# Mutating a minibinder against a Single Cache domain protein

The starting design is a 90-residue helical minibinder, and its target is a Single Cache domain-containing protein from Pseudomonadota. Nothing here is measured in a lab: every structure and every outcome is a computed prediction.

Target: MGAASAAIVALSPAAFAQQAGGAAAEAKSMLERAVAAVKADKPRALEMFNKGEGGFLDRDLYVFCDSLADGKVVAIGNPNAKYLLGKDARALMDVTGKAYGREIFDGQHKPEGQFAEVRYLFPRPGADDTPVPKVTLVAKAGDLGCGVGYYKQ

Starting design: DEEEAEELFEGFSPEMKEIIREFAEEAKEIMRKYGGLDDDDDEEKYAEKGKELWKILKKGRKRLVKKGYISEDKKDETLFILAKLILALA

The binder meets a largely loop-built surface with helices 3 and 4. On helix 3, Tyr46, Lys49, Leu53 and Leu57 line the target's Asp94–Thr96 stretch, while Trp54 lies against target Asp129–Pro131. On helix 4, Asp76 and Phe80 rest on target Tyr83. Binder Glu43, Arg61 and Glu77 form salt bridges with target Lys152, Asp129 and Lys87, respectively.

Each design is built on, and compared with, the best so far, called the reference.

## 1. Asp76Phe

Binder Asp76, on helix 4, sits against target Tyr83. With Asp76Phe, predicted binding to the target rises, and this design becomes the reference.

Phe76 keeps that contact and adds target Asn80 and Asp129. Binder Trp54 now hydrogen-bonds to target Asp129, and binder Lys75 also reaches it. A ring probably suits the neighbouring tyrosine better than a carboxylate does, and it removes a negative charge near an acidic loop.

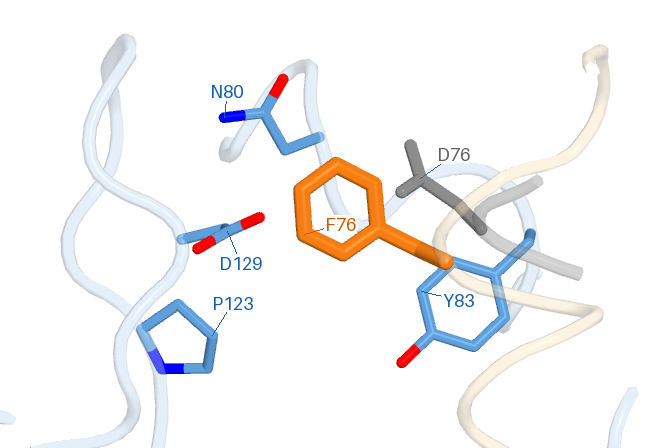
Asp76Phe with target Asn80, Tyr83, Pro123 and Asp129, showing the old side chain in gray, the new one in orange and target residues in blue. Throughout, dashed lines are the polar contacts of just the one model drawn; the description keeps to bonds found in a majority of the models.

## 2. Ala47Arg

Binder Ala47, on helix 3, touches target Pro133. For modelled binding, Ala47Arg is inconsequential, and the reference stands.

Arg47 touches the same proline, while binder Glu43 loses contact with it. The added charge finds no partner, which may explain why it brings no gain.

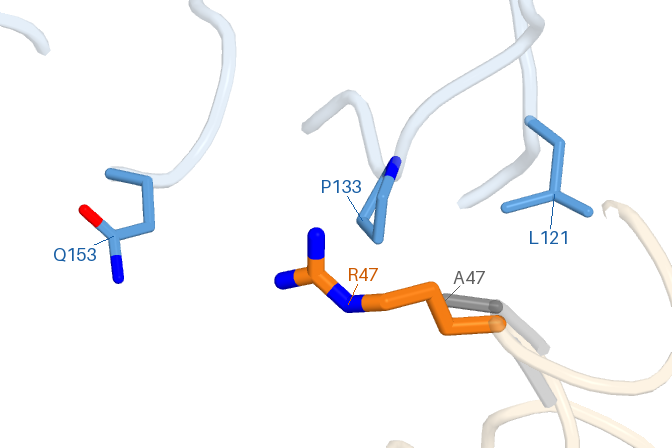
Ala47Arg with target Leu121, Pro133 and Gln153.

## 3. Ala47Met/Lys75Trp/Phe76Leu

Binder Ala47 rests on target Pro133, binder Lys75 forms a salt bridge with target Asp129, and binder Phe76 meets target Asn80, Tyr83 and Asp129. With all three mutations, affinity is expected to fall sharply, so none is kept.

Met47 stays on the proline. Trp75 hydrogen-bonds to target Asp129 but cannot pair with its charge, and Leu76 trades that aspartate for target Pro123. Binder Trp54 also loses its bond to the aspartate's backbone. A looser hold on this loop is a plausible cause, though no single mutation can be blamed.

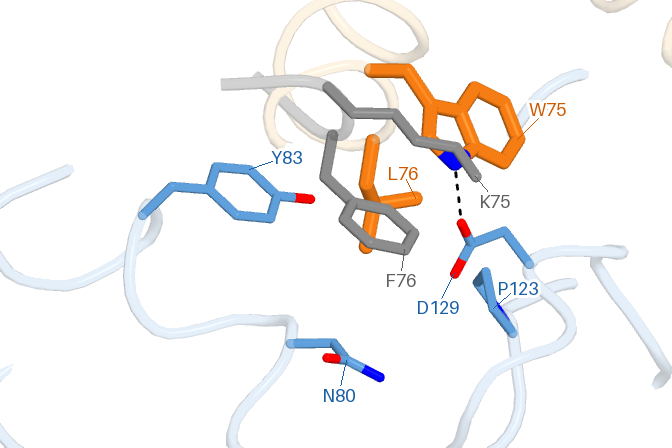
Phe76Leu and Lys75Trp with target Asn80, Tyr83, Pro123 and Asp129.

## 4. Leu53Phe

Binder Leu53, on helix 3, lies against target Val95 and Thr96. In silico, the Leu53Phe variant's affinity declines relative to the reference, and leucine stays.

Phe53 touches the same residues, so the contacts do not explain the loss. A rigid ring may simply fit these branched side chains less well.

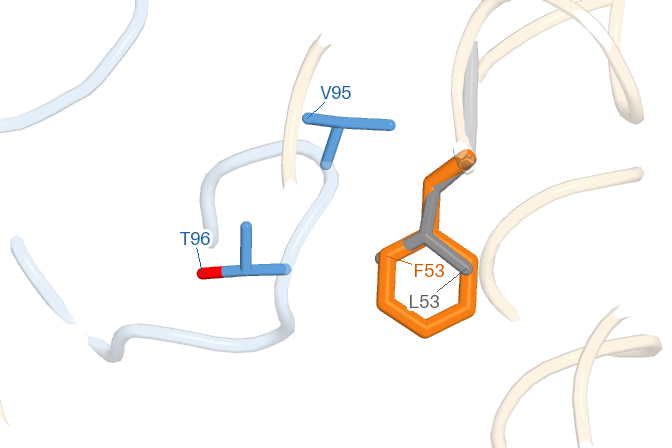
Leu53Phe with target Val95 and Thr96.

## 5. Leu87Ile

Binder Leu87, near the end of helix 4, contacts target Thr96. With Leu87Ile, binding holds steady in the model, and the reference is unchanged.

Ile87 meets target Val95 and Gly97 instead. One aliphatic contact on this loop appears about as good as another.

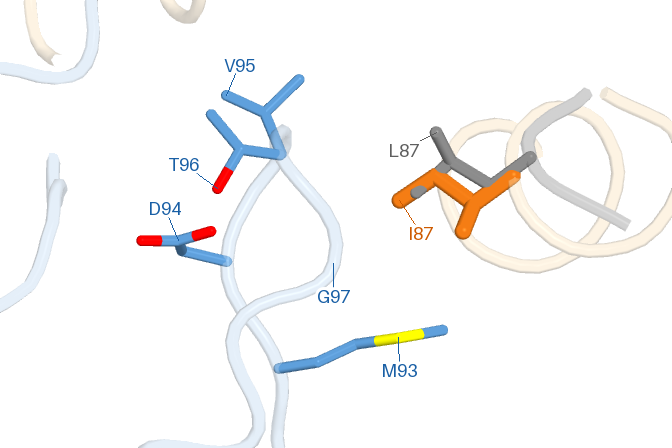
Leu87Ile with the target loop from Met93 to Gly97.

## 6. Trp54Ile

Binder Trp54 covers target Val95, Asp129, Thr130 and Pro131, and hydrogen-bonds to the aspartate's side chain and backbone. For predicted binding, Trp54Ile makes little difference and is not adopted.

Ile54 retains only target Val95 and Pro131. Meanwhile, binder Lys58 hydrogen-bonds to target Thr130 and binder Glu43 pairs with target Arg119. These gains may offset the lost bonds, and the large ring seems dispensable.

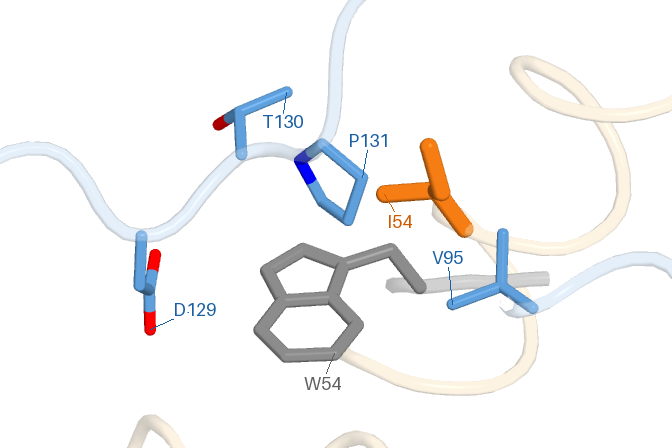
Trp54Ile with target Val95, Asp129, Thr130 and Pro131.

## 7. Ala83Gln

Binder Ala83, on helix 4, has no lasting contact with the target. Given Ala83Gln, affinity is expected to increase, making this the new reference.

Gln83 hydrogen-bonds to the backbone of target Met93 and Asp94 and leans on target Val95. Loops often leave backbone groups available, and glutamine probably supplies the reach and polar tip needed to use them.

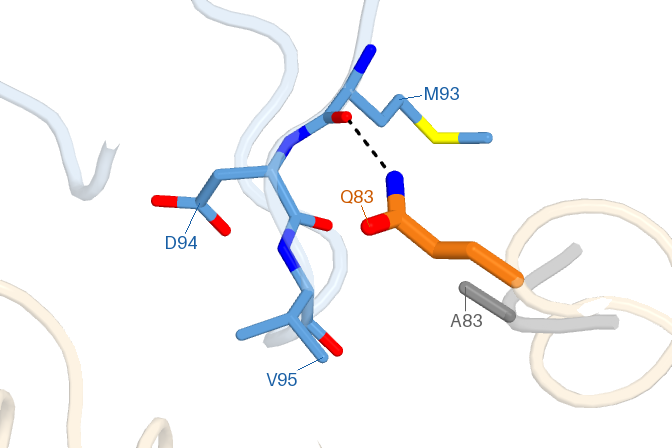
Ala83Gln with target Met93, Asp94 and Val95.

## 8. Met16Ala/Asp39Ile/Trp54His

Binder Met16, on helix 2, makes no regular target contact. Binder Asp39, in a loop, pairs with target Lys98, and binder Trp54 bonds to target Asp129 while touching target Val95 and Pro131. The triple variant's computed affinity improves over the reference, and all three mutations carry forward.

Ala16 remains out of contact. Ile39 gives up the salt bridge and settles on target Arg119 and Tyr120. His54 preserves the hydrogen bonds to target Asp129 and touches target Thr130 and Pro131. Binder Asp40 also pairs with target Arg119, and binder Tyr46 bonds to target Thr96. The repositioned loop and the compact polar ring could both help, but their contributions cannot be separated.

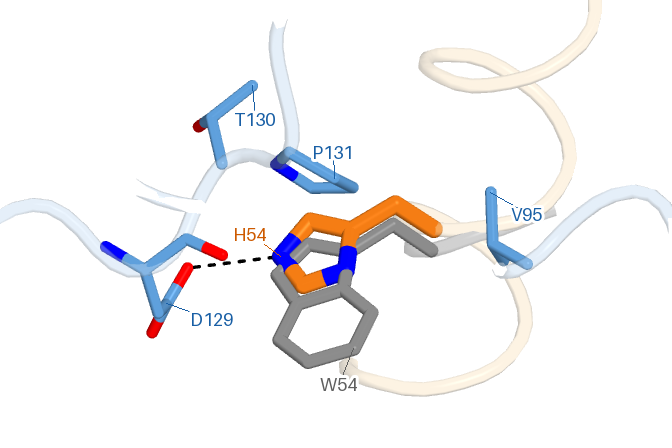
Trp54His with target Val95, Asp129, Thr130 and Pro131.

## 9. Lys45Ala

Binder Lys45 is on helix 3 but does not engage the target. With Lys45Ala, modelled binding stays level, and the reference stands.

Ala45 makes no contact either, so the position probably matters little to the interface.

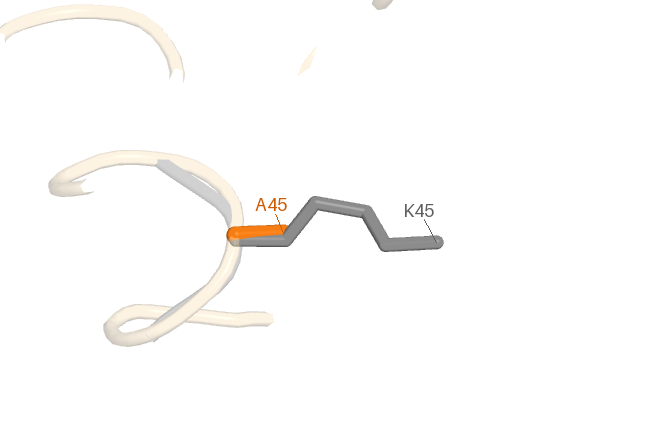
Lys45Ala, with no target residue near enough to draw.

## 10. Lys84Asn

Binder Lys84, on helix 4, has no persistent target contact in the reference. For predicted binding, Lys84Asn is neutral and is not kept.

Asn84 only grazes target Met93, and binder Gln83 loses its bond to the backbone of target Asp94. Neither shift appears large enough to matter.

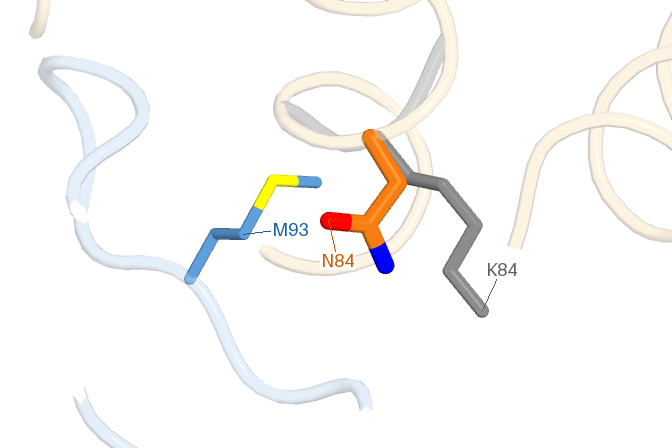
Lys84Asn with target Met93.

## 11. Gly35Lys

Binder Gly35 lies in a loop, clear of the target. With Gly35Lys, affinity is expected to stay put, so glycine remains.

Lys35 also finds no partner. Binder Met31 comes to rest on target Thr96, without evident benefit.

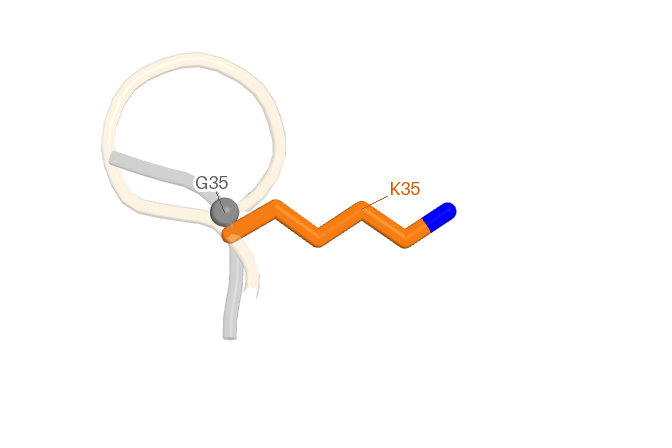
Gly35Lys, with no target residue within drawing range.

## 12. Phe80Asp

Binder Phe80, on helix 4, nestles among target Tyr83, Leu84, Lys87 and Leu92. In silico, the Phe80Asp variant's affinity is on par with the reference, which is retained.

Asp80 keeps only target Tyr83, and binder Leu87 leaves target Met93. Losing this much hydrophobic contact would usually be costly, and the contacts do not explain the tolerance.

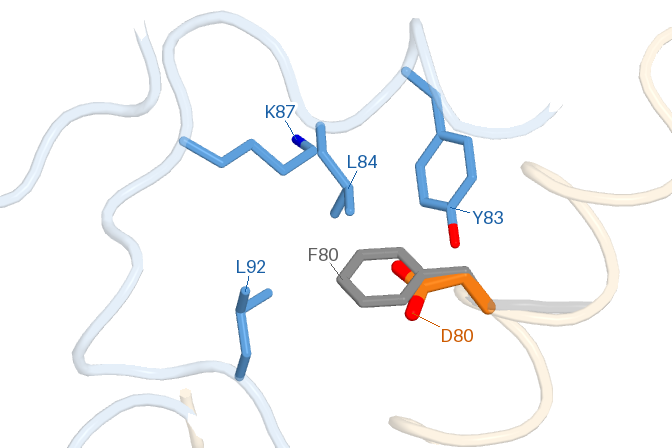
Phe80Asp with target Tyr83, Leu84, Lys87 and Leu92.

## 13. Met31Arg

Binder Met31, on helix 2, just brushes target Thr96. With Met31Arg, predicted binding is essentially unchanged, and methionine stays.

Arg31 makes the same glancing contact, probably too marginal for its chemistry to count.

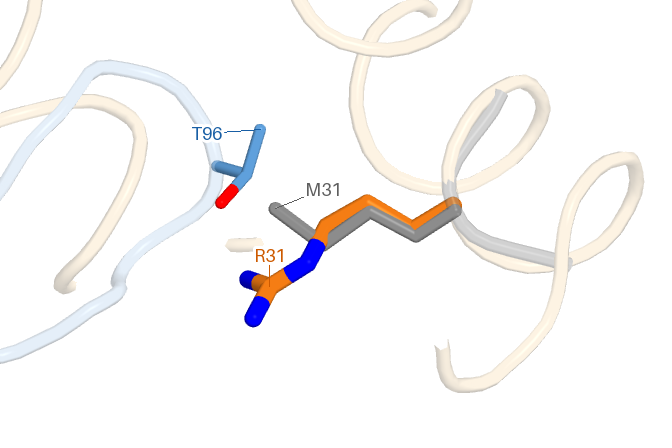
Met31Arg with target Thr96.

## 14. Asp40Glu

Binder Asp40, in the loop before helix 3, forms a salt bridge with target Arg119. For modelled binding, Asp40Glu has no clear effect and is set aside.

The longer Glu40 pairs with target Lys98 instead and approaches the like charge of target Glu103. Exchanging one salt bridge for another seems to come out even.

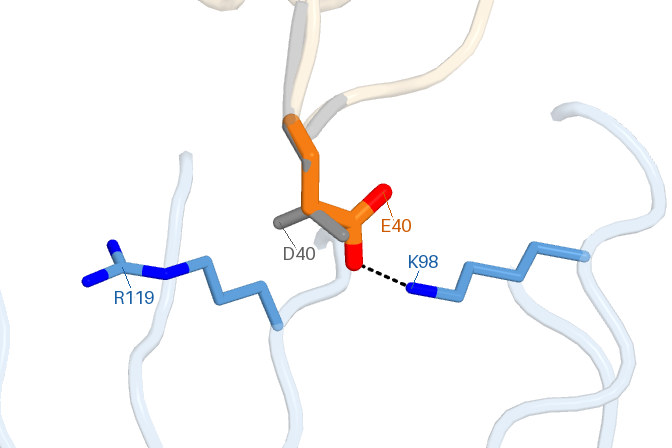
Asp40Glu with target Lys98 and Arg119.

## 15. Gly50Ser/His54Gln/Lys75His

Binder Gly50, on helix 3, skims target Val95, Thr96 and Leu121. Binder His54 hydrogen-bonds to target Asp129, while binder Lys75 pairs with that aspartate and bonds to the backbone of target Ala127. With the three mutations together, affinity is expected to decrease greatly, and the reference stands.

Ser50 presses on target Leu121, where room may be scarce. Gln54 keeps the bond to target Asp129's backbone but loses the one to its side chain. His75 hydrogen-bonds to the aspartate, but the salt bridge and the bond to target Ala127 disappear. As in design 3, a large predicted loss accompanies replacement of Lys75, although neither design isolates it.

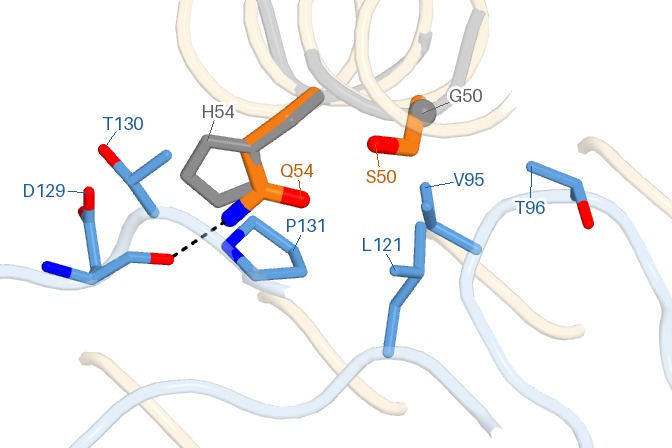
His54Gln and Gly50Ser with target Val95, Thr96, Leu121, Asp129, Thr130 and Pro131.

## 16. Leu57Val

Binder Leu57, on helix 3, only grazes target Val95 in the reference. The Leu57Val variant's computed affinity matches the reference, so leucine is retained.

Val57 is just as peripheral, which may be why shortening it costs nothing. Small contact shifts at binder Phe76, Gln83 and Leu87 have no apparent net effect.

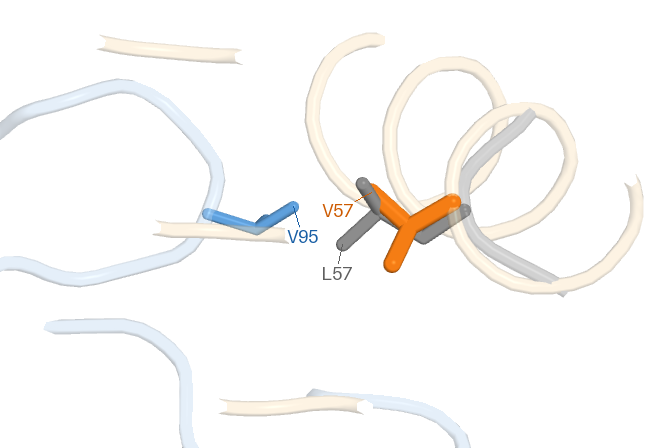
Leu57Val with target Val95.

## 17. Phe76Tyr

Binder Phe76 sits among target Asn80, Tyr83, Pro123 and Asp129. With Phe76Tyr, binding holds steady in the model, and phenylalanine stays.

Tyr76 loses the proline contact but hydrogen-bonds to the backbone of target Gly126. The ring common to both residues probably does most of the work.

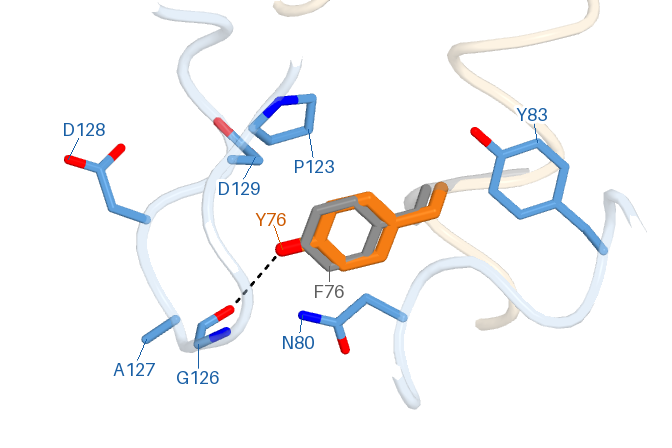
Phe76Tyr with target Asn80, Tyr83, Pro123 and Gly126 through Asp129.

## 18. Glu43Lys

Binder Glu43, on helix 3, forms salt bridges with target Arg119 and Lys152 and touches target Pro133. For predicted binding, Glu43Lys is inconsequential and is not carried forward.

Lys43 keeps only the proline contact. That a charge reversal is tolerated suggests these salt bridges contribute little, perhaps because water competes for them.

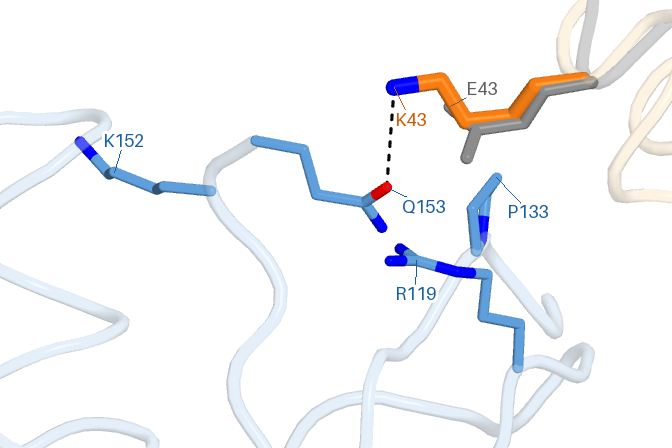
Glu43Lys with target Arg119, Pro133, Lys152 and Gln153.

## What the predictions favor

The best design overall is design 8, carrying Met16Ala/Asp39Ile/Trp54His/Asp76Phe/Ala83Gln. Its predicted binding is far better than the starting design's, and its interface is modelled with confidence.

Final design: DEEEAEELFEGFSPEAKEIIREFAEEAKEIMRKYGGLDIDDDEEKYAEKGKELHKILKKGRKRLVKKGYISEDKKFETLFILQKLILALA

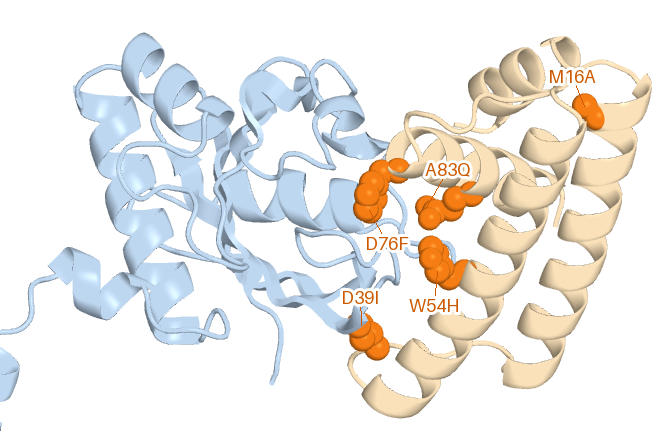
The final complex, with the target in pale blue, the binder in pale orange and side chains that differ from the start as orange spheres.

The predictions favor a binder that holds the target's Met93–Gly97 and Ala127–Pro131 loops while covering target Tyr83. The clearest preferences are an aromatic ring at binder position 76, Phe or Tyr, and a glutamine at binder position 83 that reaches the backbone of target Met93 and Asp94. Binder Leu53 suits target Val95 and Thr96, with binder Tyr46 adding hydrogen bonds to the same loop.

Around target Asp129, the favored design uses binder His54, Lys58 and Lys75, and binder Ile39 adds packing on target Arg119 and Tyr120. Support for these is less direct, since none is shown to help on its own, and isoleucine can replace tryptophan at position 54. Binder positions 31, 35, 40, 43, 45, 47, 57, 80, 84 and 87 each tolerate the single substitution tried.

The predictions argue against aspartate at binder position 76 and phenylalanine at 53. They also advise caution in replacing binder Lys75 together with other residues facing target Asp129, since both such combinations are predicted to bind far more weakly.